Nanobody variants against a PTS system nitrogen regulatory IIA component

Target, the PTS system nitrogen regulatory IIA component from Oxalobacteraceae: MNTFSQYLLPENIFLDLRAANKLQAFALIAGLLERNCHINRALVYQKLYERENMDSTGLGSGVAIPHAQVAGIKQPIAAFVRLHAPLDFSAPDEQPVSELFVLLLPVRTTRDHLQILAELAGMLCDPQFRTGLGNAGDVSAVLQCLQKQTLAS

Starting nanobody, numbered sequentially along its chain: QVQLQESGGGLVQPGGSLTLSCAASGYTSYVFFTGWFRQAPGKENEGVAAISGSGRYTTYADSVKGRFTISRDNAKDTVYLRMNSLKPEDTAIYYCASLRTDLRTGEIYMYWGQGTQVTVSS

Predicted complex (target, then binder):
């Protein structure tokens, strides 16, 4: 099982997030993660905002990987978000983003930090994975799609 | 297609320094990040350091923080890993990897170099 799926709890899969823009999406996600994972929403929002403001996390092909180091967590926290309507992330292919792979990482960076991002990025390079995930209609289907994905070279 | 070429590895005494380079060539792509990974004999691959395409965001493994510095030269599409205060534990094959988006198609690719050996031994 890939590392992103290891840290993805079913309650952190949000399949119809309604946000007017990228920053509102981050605020909503931070609030949901505060409720589900008992982390400070203002800190989560701040760190996601700061990381995004340095360089967009939009990859292209409708996906983004918002990520940040957040104080006070001891292991990564993952969330999967499908947006109700696609949002501008200034992605390099100029396409709006409909799916977010959110990753919060401990400030004390382990050797897994970069490896987790690289593993996730490798999965997202596979168009069949992206299409299969886009067709997943509920939390169980999303988890199954993510858990089945093997790391292609 | 983008190709990554590492250089700068070698044999060095404990406490010494090396600078690794990762030069990218090929057609224009958007760089999401470029990073260094290493694999020691009998161990799993581990991330060492990464830098965003703009150079404004960097991250380091705890084991190298304060000793290694990652930087980039955007004009040359080249990323550097300056390694100071080297320890025997740093002995590994170091691989460059880069996540990029093809600006013509929007496709996302992860590229890997062939690796360069770093050996820290007295």
């Amino acid at each position: 099982m890939n590392t992103f799926s290891q840290y993805l709890l079913p309650e952190n899969i949000f399949l119809d997030l309604r946000a007017a823009n990228k920053l509102q999406a981050f605020a909503l996600i931070a609030g949901l993660l505060e409720r589900n994972c008992h982390i400070n929403r203002a800190l989560v929002y701040q760190k996601l905002y700061e990381r995004e403001n340095m360089d967009s996390t939009g990859l292209g092909s409708g996906v983004a990987i918002p990520h940040a180091q957040v104080a006070g967590i001891k292991q990564p926290i993952a969330a999967f978000v499908r947006l109700h309507a696609p949002l501008d992330f200034s992605a390099p292919d100029e396409q709006p983003v409909s799916e977010l792979f959110v990753l919060l990482l401990p400030v004390r960076t382990t050797r897994d930090h970069l490896q987790i991002l690289a593993e996730l990025a490798g999965m997202l390079c596979d168009p069949q994975f992206r299409t299969g995930l886009g067709n997943a209609g509920d939390v169980s289907a999303v988890l199954q799609c993510l858990q089945k994905q093997t790391l292609a070279s | 297609q983008v190709q990554l070429q590492e250089s700068g590895g070698g044999l060095v005494q404990p406490g010494g320094s090396l600078t690794l380079s990762c030069a990218a060539s090929g057609y224009t792509s958007y760089v999401f990040f470029t990073g260094w990974f290493r694999q020691a004999p009998g161990k799993e691959n581990e991330g060492v350091a990464a830098i965003s395409g703009s150079g404004r965001y960097t991250t380091y493994a705890d084991s190298v923080k304060g000793r290694f510095t990652i930087s980039r030269d955007n004009a040359k599409d080249t990323v550097y890993l300056r390694m100071n205060s080297l320890k025997p534990e740093d002995t590994a094959i170091y691989y460059c990897a880069s996540l990029r988006t093809d600006l013509r198609t929007g496709e996302i690719y992860m590229y890997w170099g062939q690796g360069t050996q770093v050996t820290v031994s007295s």

Every structure and binding outcome here was computed, and none was measured experimentally.

Variant 1. With F32→L in CDR1 and Y109→Q in CDR3, binding was predicted to be much weaker than for the parent, the best design so far (here the starting nanobody). Binder F32 had packed against target T57, L59 and I65, while binder Y109 only grazed target C125. The variant had no reliable pose, and the two mutations' effects could not be separated. Both were dropped.

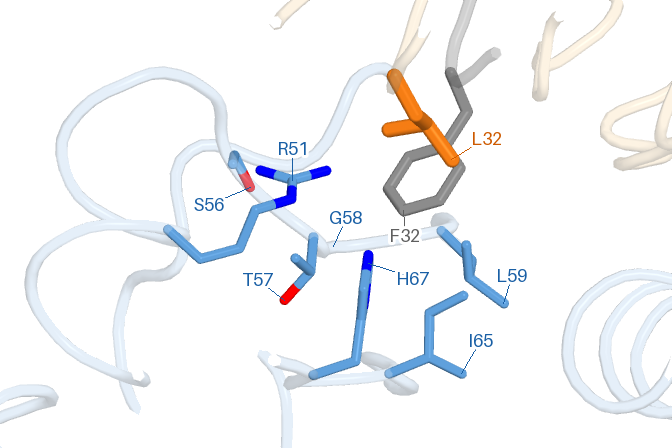
F32→L near target T57, L59 and I65, with the old side chain gray, the new one orange and target residues blue. Dashes in these pictures mark polar contacts in a single prediction; the description keeps to bonds found in a majority of the models.

Variant 2. With S52→R in CDR2, the binder was expected to fall far short of the parent. The serine had hydrogen-bonded to target D55. Arginine could in principle pair with that aspartate, but no convincing complex emerged, perhaps because the long side chain did not fit. S52 stayed.

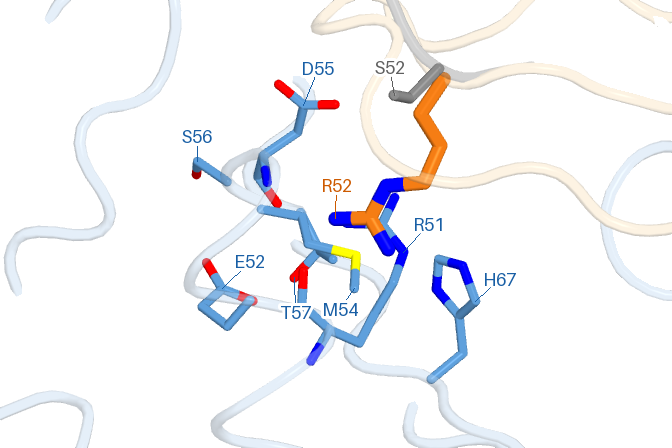
S52→R laid onto the parent's pose, near target R51, M54 and D55.

Variant 3. Following V31→T in CDR1 and S54→P in CDR2, predicted binding was enhanced. Neither residue at binder position 31 made steady contact. Proline traded the serine's hydrogen bond to target D55 for packing against it, and binder R56 gained packing and a backbone hydrogen bond there too. Binder F33 picked up target H67, while binder M110 lost target A118. Proline may have stiffened CDR2 in a useful shape, though neither mutation was tested alone. Both were carried forward.

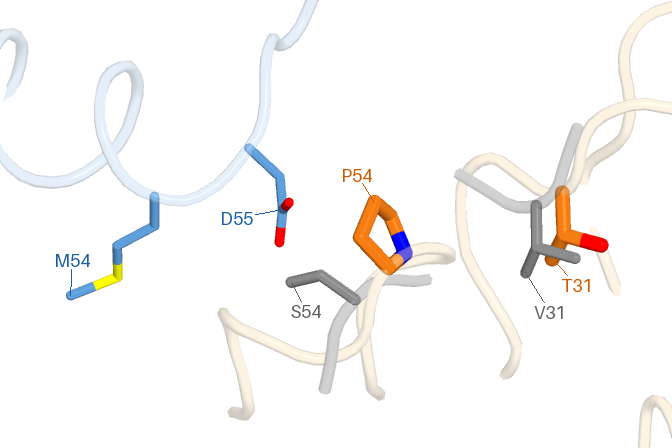
S54→P and V31→T, shown with target M54 and D55.

Variant 4. The computed outcome of F32→Y and P54→G was a large loss in binding. The tyrosine hydrogen-bonded to the backbone of target G58 and L59 and packed against them and P92, giving up T57 and I65. Glycine made a backbone hydrogen bond to target D55, but binder R56 lost its grip on that residue. A looser CDR2 may have outweighed the new bonds, or the tyrosine may itself have been costly. Neither was kept.

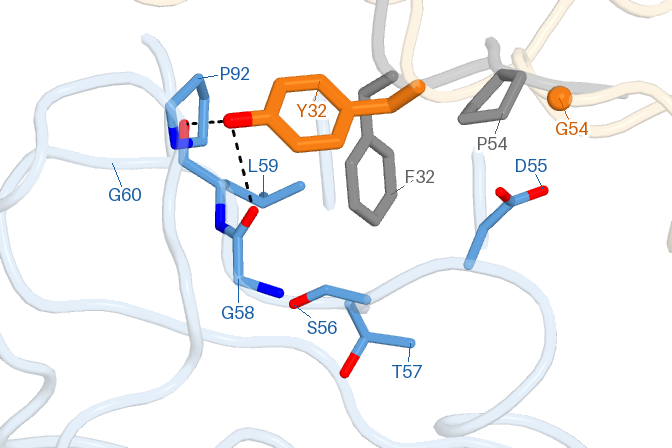
F32→Y and P54→G, with target D55, G58, L59 and P92.

Variant 5. The complex carrying F32→L and S52→A was modelled as far less tight than the parent's. Alanine lacked the hydroxyl that binder S52 had offered target D55, and leucine replaced the ring lying against target T57, L59 and I65. No pose could be trusted. F32→L had again come with a partner mutation, so its own effect remained unknown. The parent stood.

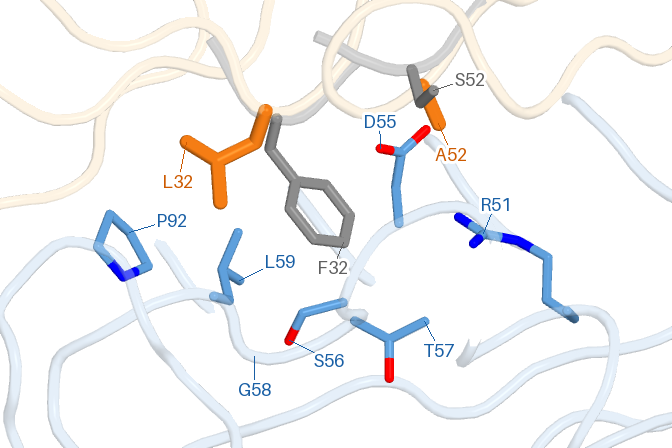
F32→L and S52→A laid onto the parent's pose, near target D55, T57 and L59.

Variant 6. Given L99→F and G106→L in CDR3, the binder was predicted to engage the target much less readily. Binder L99 had packed against target L59 and A121, and the backbone of binder G106 had hydrogen-bonded to target S61. Either added bulk could have crowded the interface, but without a dependable pose this was only a guess. Both were discarded.

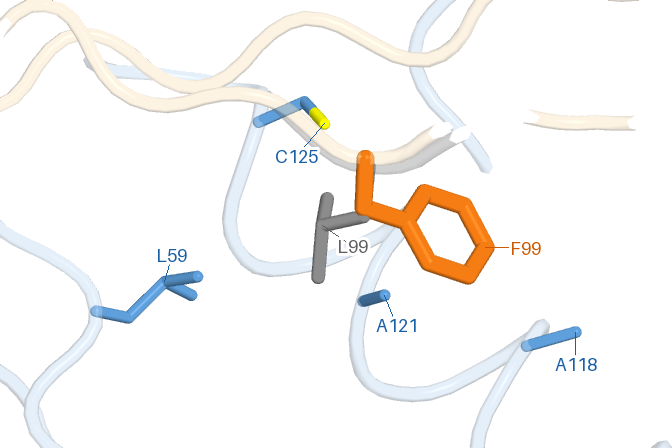
L99→F laid onto the parent's pose, near target L59, A118, A121 and C125.

Variant 7. The A50→S variant, altered in CDR2, was expected to show much weaker binding than the parent. Both side chains only brushed target L114, and binder F33 lost its packing on target H67. A hydroxyl may have been unwelcome beside the leucine, but the contacts did little to explain so large a drop. A50 was retained.

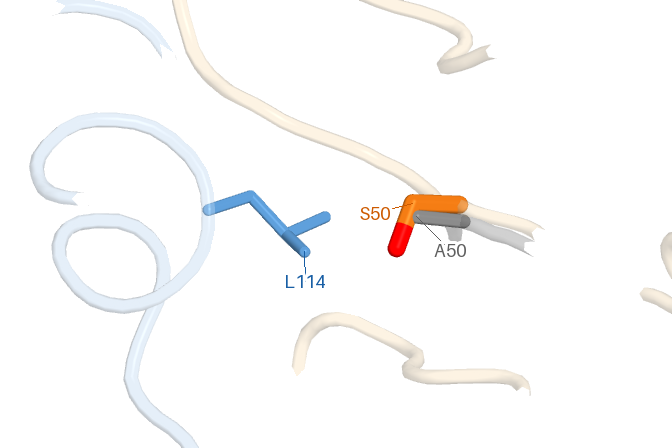
A50→S beside target L114.

Variant 8. With T101→V in CDR3, the binder was predicted to underperform the parent badly. Valine, nearly the same shape as threonine, still packed against target P92 but lost the hydrogen bond to the backbone of target L59. This single swap of a hydroxyl for a methyl suggested that the bond mattered greatly. T101 stayed.

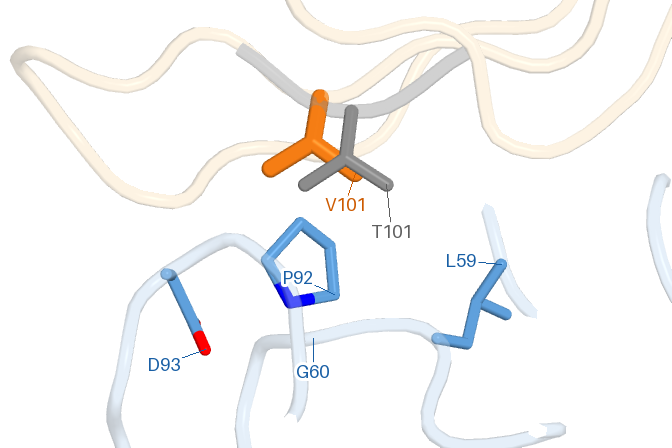
T101→V with target L59, G60, P92 and D93.

Variant 9. Following G106→S in CDR3, computed binding was enhanced. Serine kept the backbone hydrogen bond to target S61, added hydrogen bonds to target D93 and Q95, and packed against D93. Elsewhere, binder T59 gained a hydrogen bond to target H113, and binder D62 lost its packing on target T109. The small hydroxyl side chain probably helped by reaching polar partners that glycine could not. This became the parent.

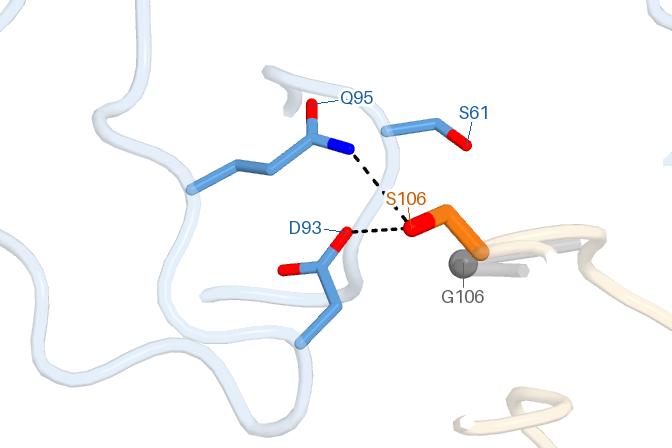
G106→S with target S61, D93 and Q95.

Variant 10. The predicted outcome of Y109→H in CDR3 was essentially no change in binding. Histidine, like tyrosine, made only glancing contact with target C125, and binder F37 lost its packing on target L114. The position seemed peripheral enough to accept either ring. Y109 was left in place.

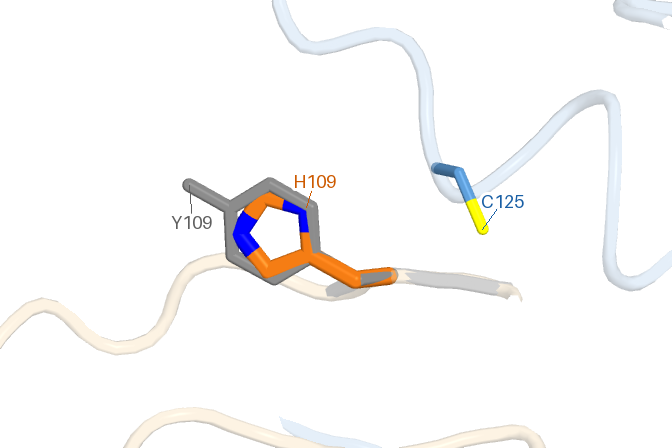
Y109→H beside target C125.

Variant 11. The complex with Y30→L in CDR1 and S106→N in CDR3 was computed to be far less tight than the parent's. Binder Y30 had rested on target P92, and binder S106 had bonded to target S61, D93 and Q95. The variant found no credible pose. Losing the ring against proline or enlarging the serine could each have been responsible. Neither mutation was adopted.

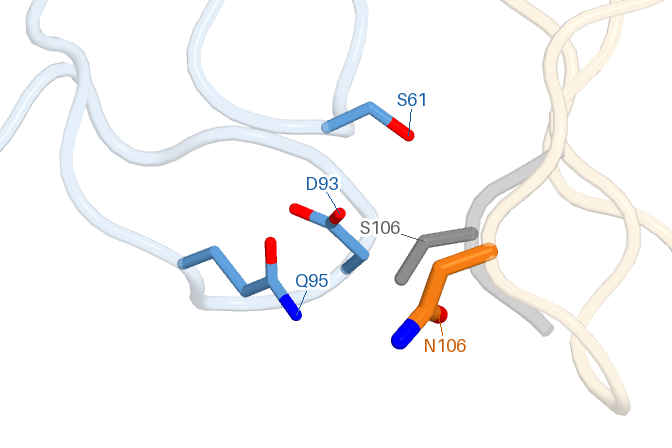
S106→N with target S61, D93 and Q95.

Variant 12. Carrying L99→I and E107→Y in CDR3, the binder was expected to bind much less readily. Isoleucine kept target A121 but lost target L59. Tyrosine gave up the glutamate's salt bridge to target R130 and merely skimmed R130 and S61. Binder L103 gained target D93, while binder T59 lost its bond to target H113. The missing hydrophobic contact and charge pair were both plausible causes, and both mutations were dropped.

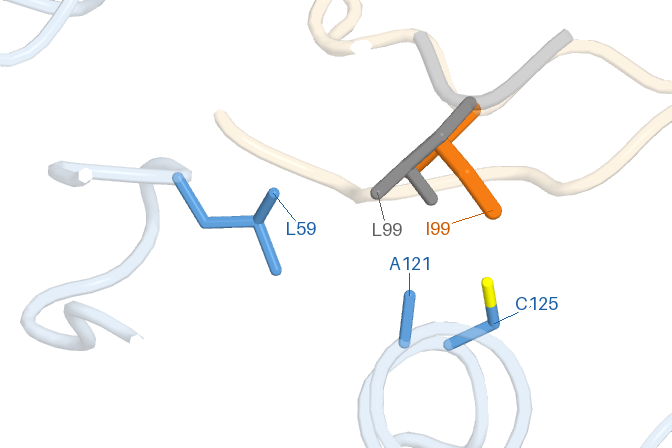
L99→I with target L59, A121 and C125.

Variant 13. The S52→K variant was predicted to show much weaker binding than the parent. It removed the CDR2 serine that bonded to and packed against target D55, and no reliable pose resulted. As with arginine, a positive charge was no substitute, suggesting that this spot needed a short hydrogen-bonding side chain. S52 stayed.

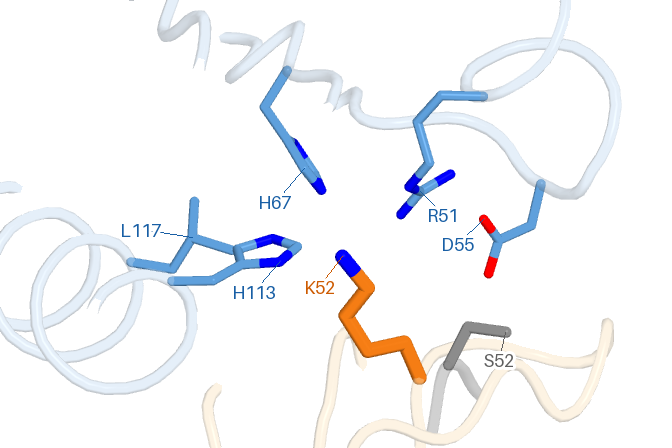
S52→K with target R51, D55, H67, H113 and L117.

Variant 14. With F32→M and S106→T, the binder was expected to trail the parent by a wide margin. Methionine kept target T57 and L59, lost I65 and added G58 and P92. Threonine still bonded to target S61, now through its side chain too, and packed against D93, but lost the hydrogen bonds to D93 and Q95. Binder T59 also lost its packing on target L114. The extra methyl may have redirected the hydroxyl, though methionine's share of the loss was unknown. Neither was kept.

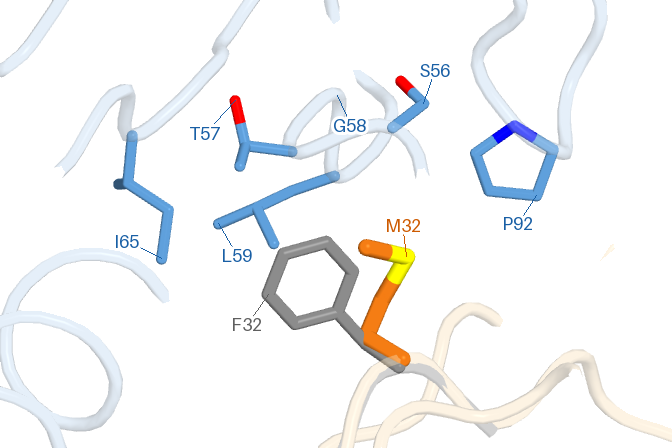
F32→M with target T57, G58, L59, I65 and P92.

Variant 15. Following F32→N alone, modelled binding was enhanced. Asparagine packed only against target L59, giving up T57 and I65, and binder F33 lost target H67. These thinner contacts did not explain the gain. A smaller polar residue may have suited this stretch of target loop better than the ring, although leucine, tyrosine and methionine had been tried here only alongside other mutations. N32 was carried forward.

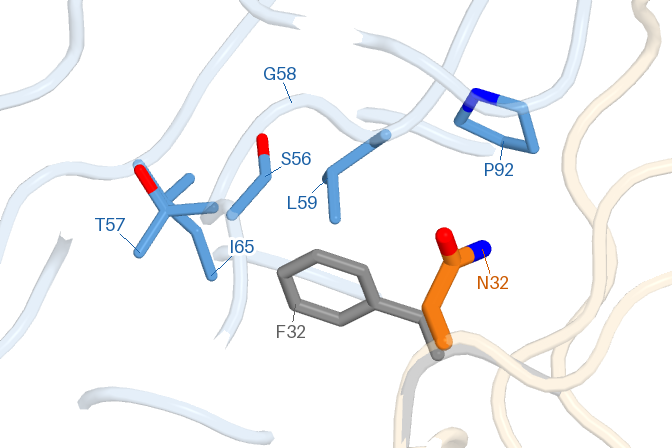
F32→N with target T57, L59 and I65.

Variant 16. The computed outcome of L103→N in CDR3 was no real change in binding. Leucine had packed against target P92, whereas asparagine lay only loosely near P92 and D93. Binder S106 gained packing on target S61. The leucine's contact appeared dispensable, perhaps because binder Y30 and T101 also covered P92. The parent was unchanged.

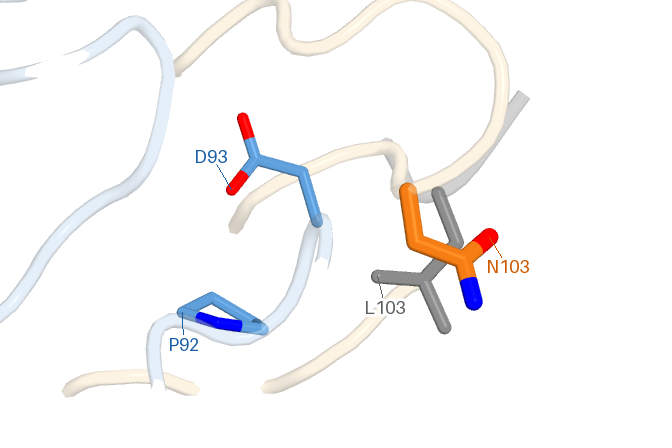
L103→N with target P92 and D93.

Variant 17. The complex with G55→P in CDR2 was predicted to be far less tight than the parent's. The binder's glycine had only just reached target D55, and proline made no steady contact. Binder S52 lost its hydrogen bond to D55, and binder R56 lost its backbone bond and packing there. A new backbone bond from binder G47 to target D112 did not compensate. Proline probably forbade a turn that glycine allowed, and it was rejected.

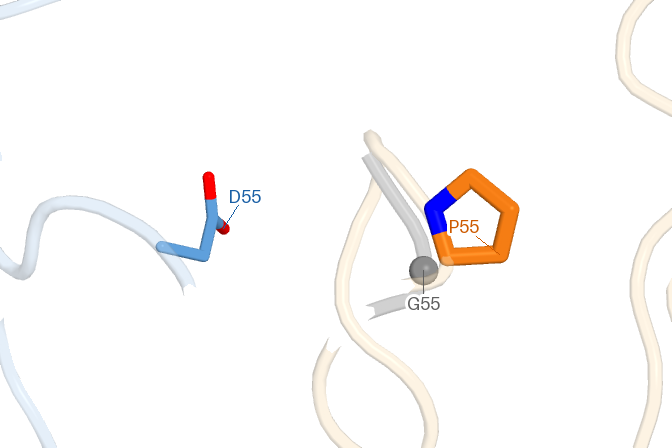
G55→P beside target D55.

Variant 18. Given R56→N in CDR2, the binder was expected to engage the target much less readily. The arginine had formed a salt bridge and a backbone hydrogen bond with target D55, bonded to the backbone of target M54, and packed against both. The variant adopted a different pose, with asparagine just grazing target S153. Losing the arginine's reach and charge probably removed an anchor, so R56 was retained.

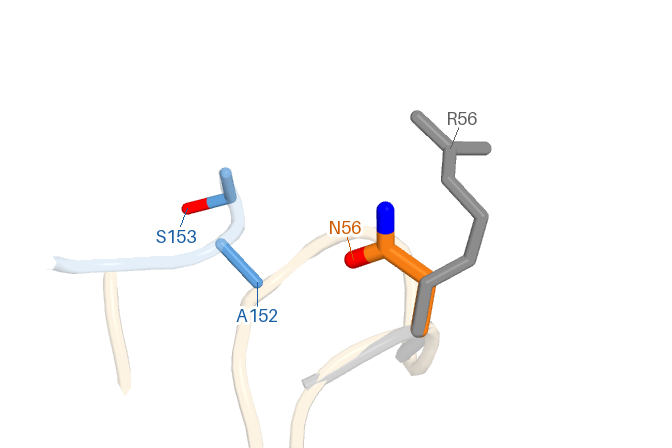
R56→N near target A152 and S153, with the parent laid onto the variant's pose.

The best design was variant 15, which carried V31→T, F32→N, S54→P and G106→S. It had a confidently modelled interface and far better predicted binding than the start.

Final nanobody: QVQLQESGGGLVQPGGSLTLSCAASGYTSYTNFTGWFRQAPGKENEGVAAISGPGRYTTYADSVKGRFTISRDNAKDTVYLRMNSLKPEDTAIYYCASLRTDLRTSEIYMYWGQGTQVTVSS

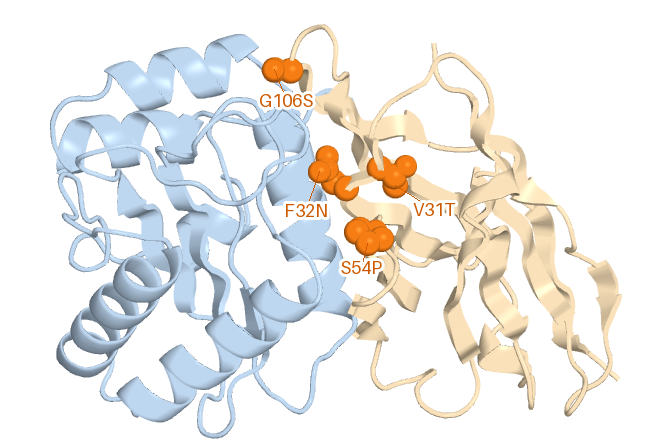
The whole final complex, with the target pale blue, the binder pale orange and side chains that differ from the start as orange spheres.

The predictions favored a CDR2 shaped around target M54 and D55: a short hydroxyl side chain at binder 52, glycine at 55 and a long, positive arginine at 56, with proline at 54 (introduced together with T31). Around target L59, they favored asparagine over phenylalanine at binder 32 and the hydrogen-bonding threonine at 101. Serine at binder 106 suited the polar patch of target S61, D93 and Q95.

Other contacts had less direct support. Binder Y30 on target P92, binder L99 on target L59 and A121, and the salt bridge from binder E107 to target R130 were changed only in paired mutations, all predicted to be costly. Binder I108 on target L59 and C125, binder F37 on target Q115 and A118, and the salt bridge from binder E46 to target R111 were never mutated. Binder 103 tolerated asparagine, and 109 tolerated histidine.

The predictions disfavored long basic residues at binder 52, serine at 50, proline at 55, asparagine at 56 and loss of the hydroxyl at 101. Residues larger than serine at 106 also fared poorly, though always in company with another mutation.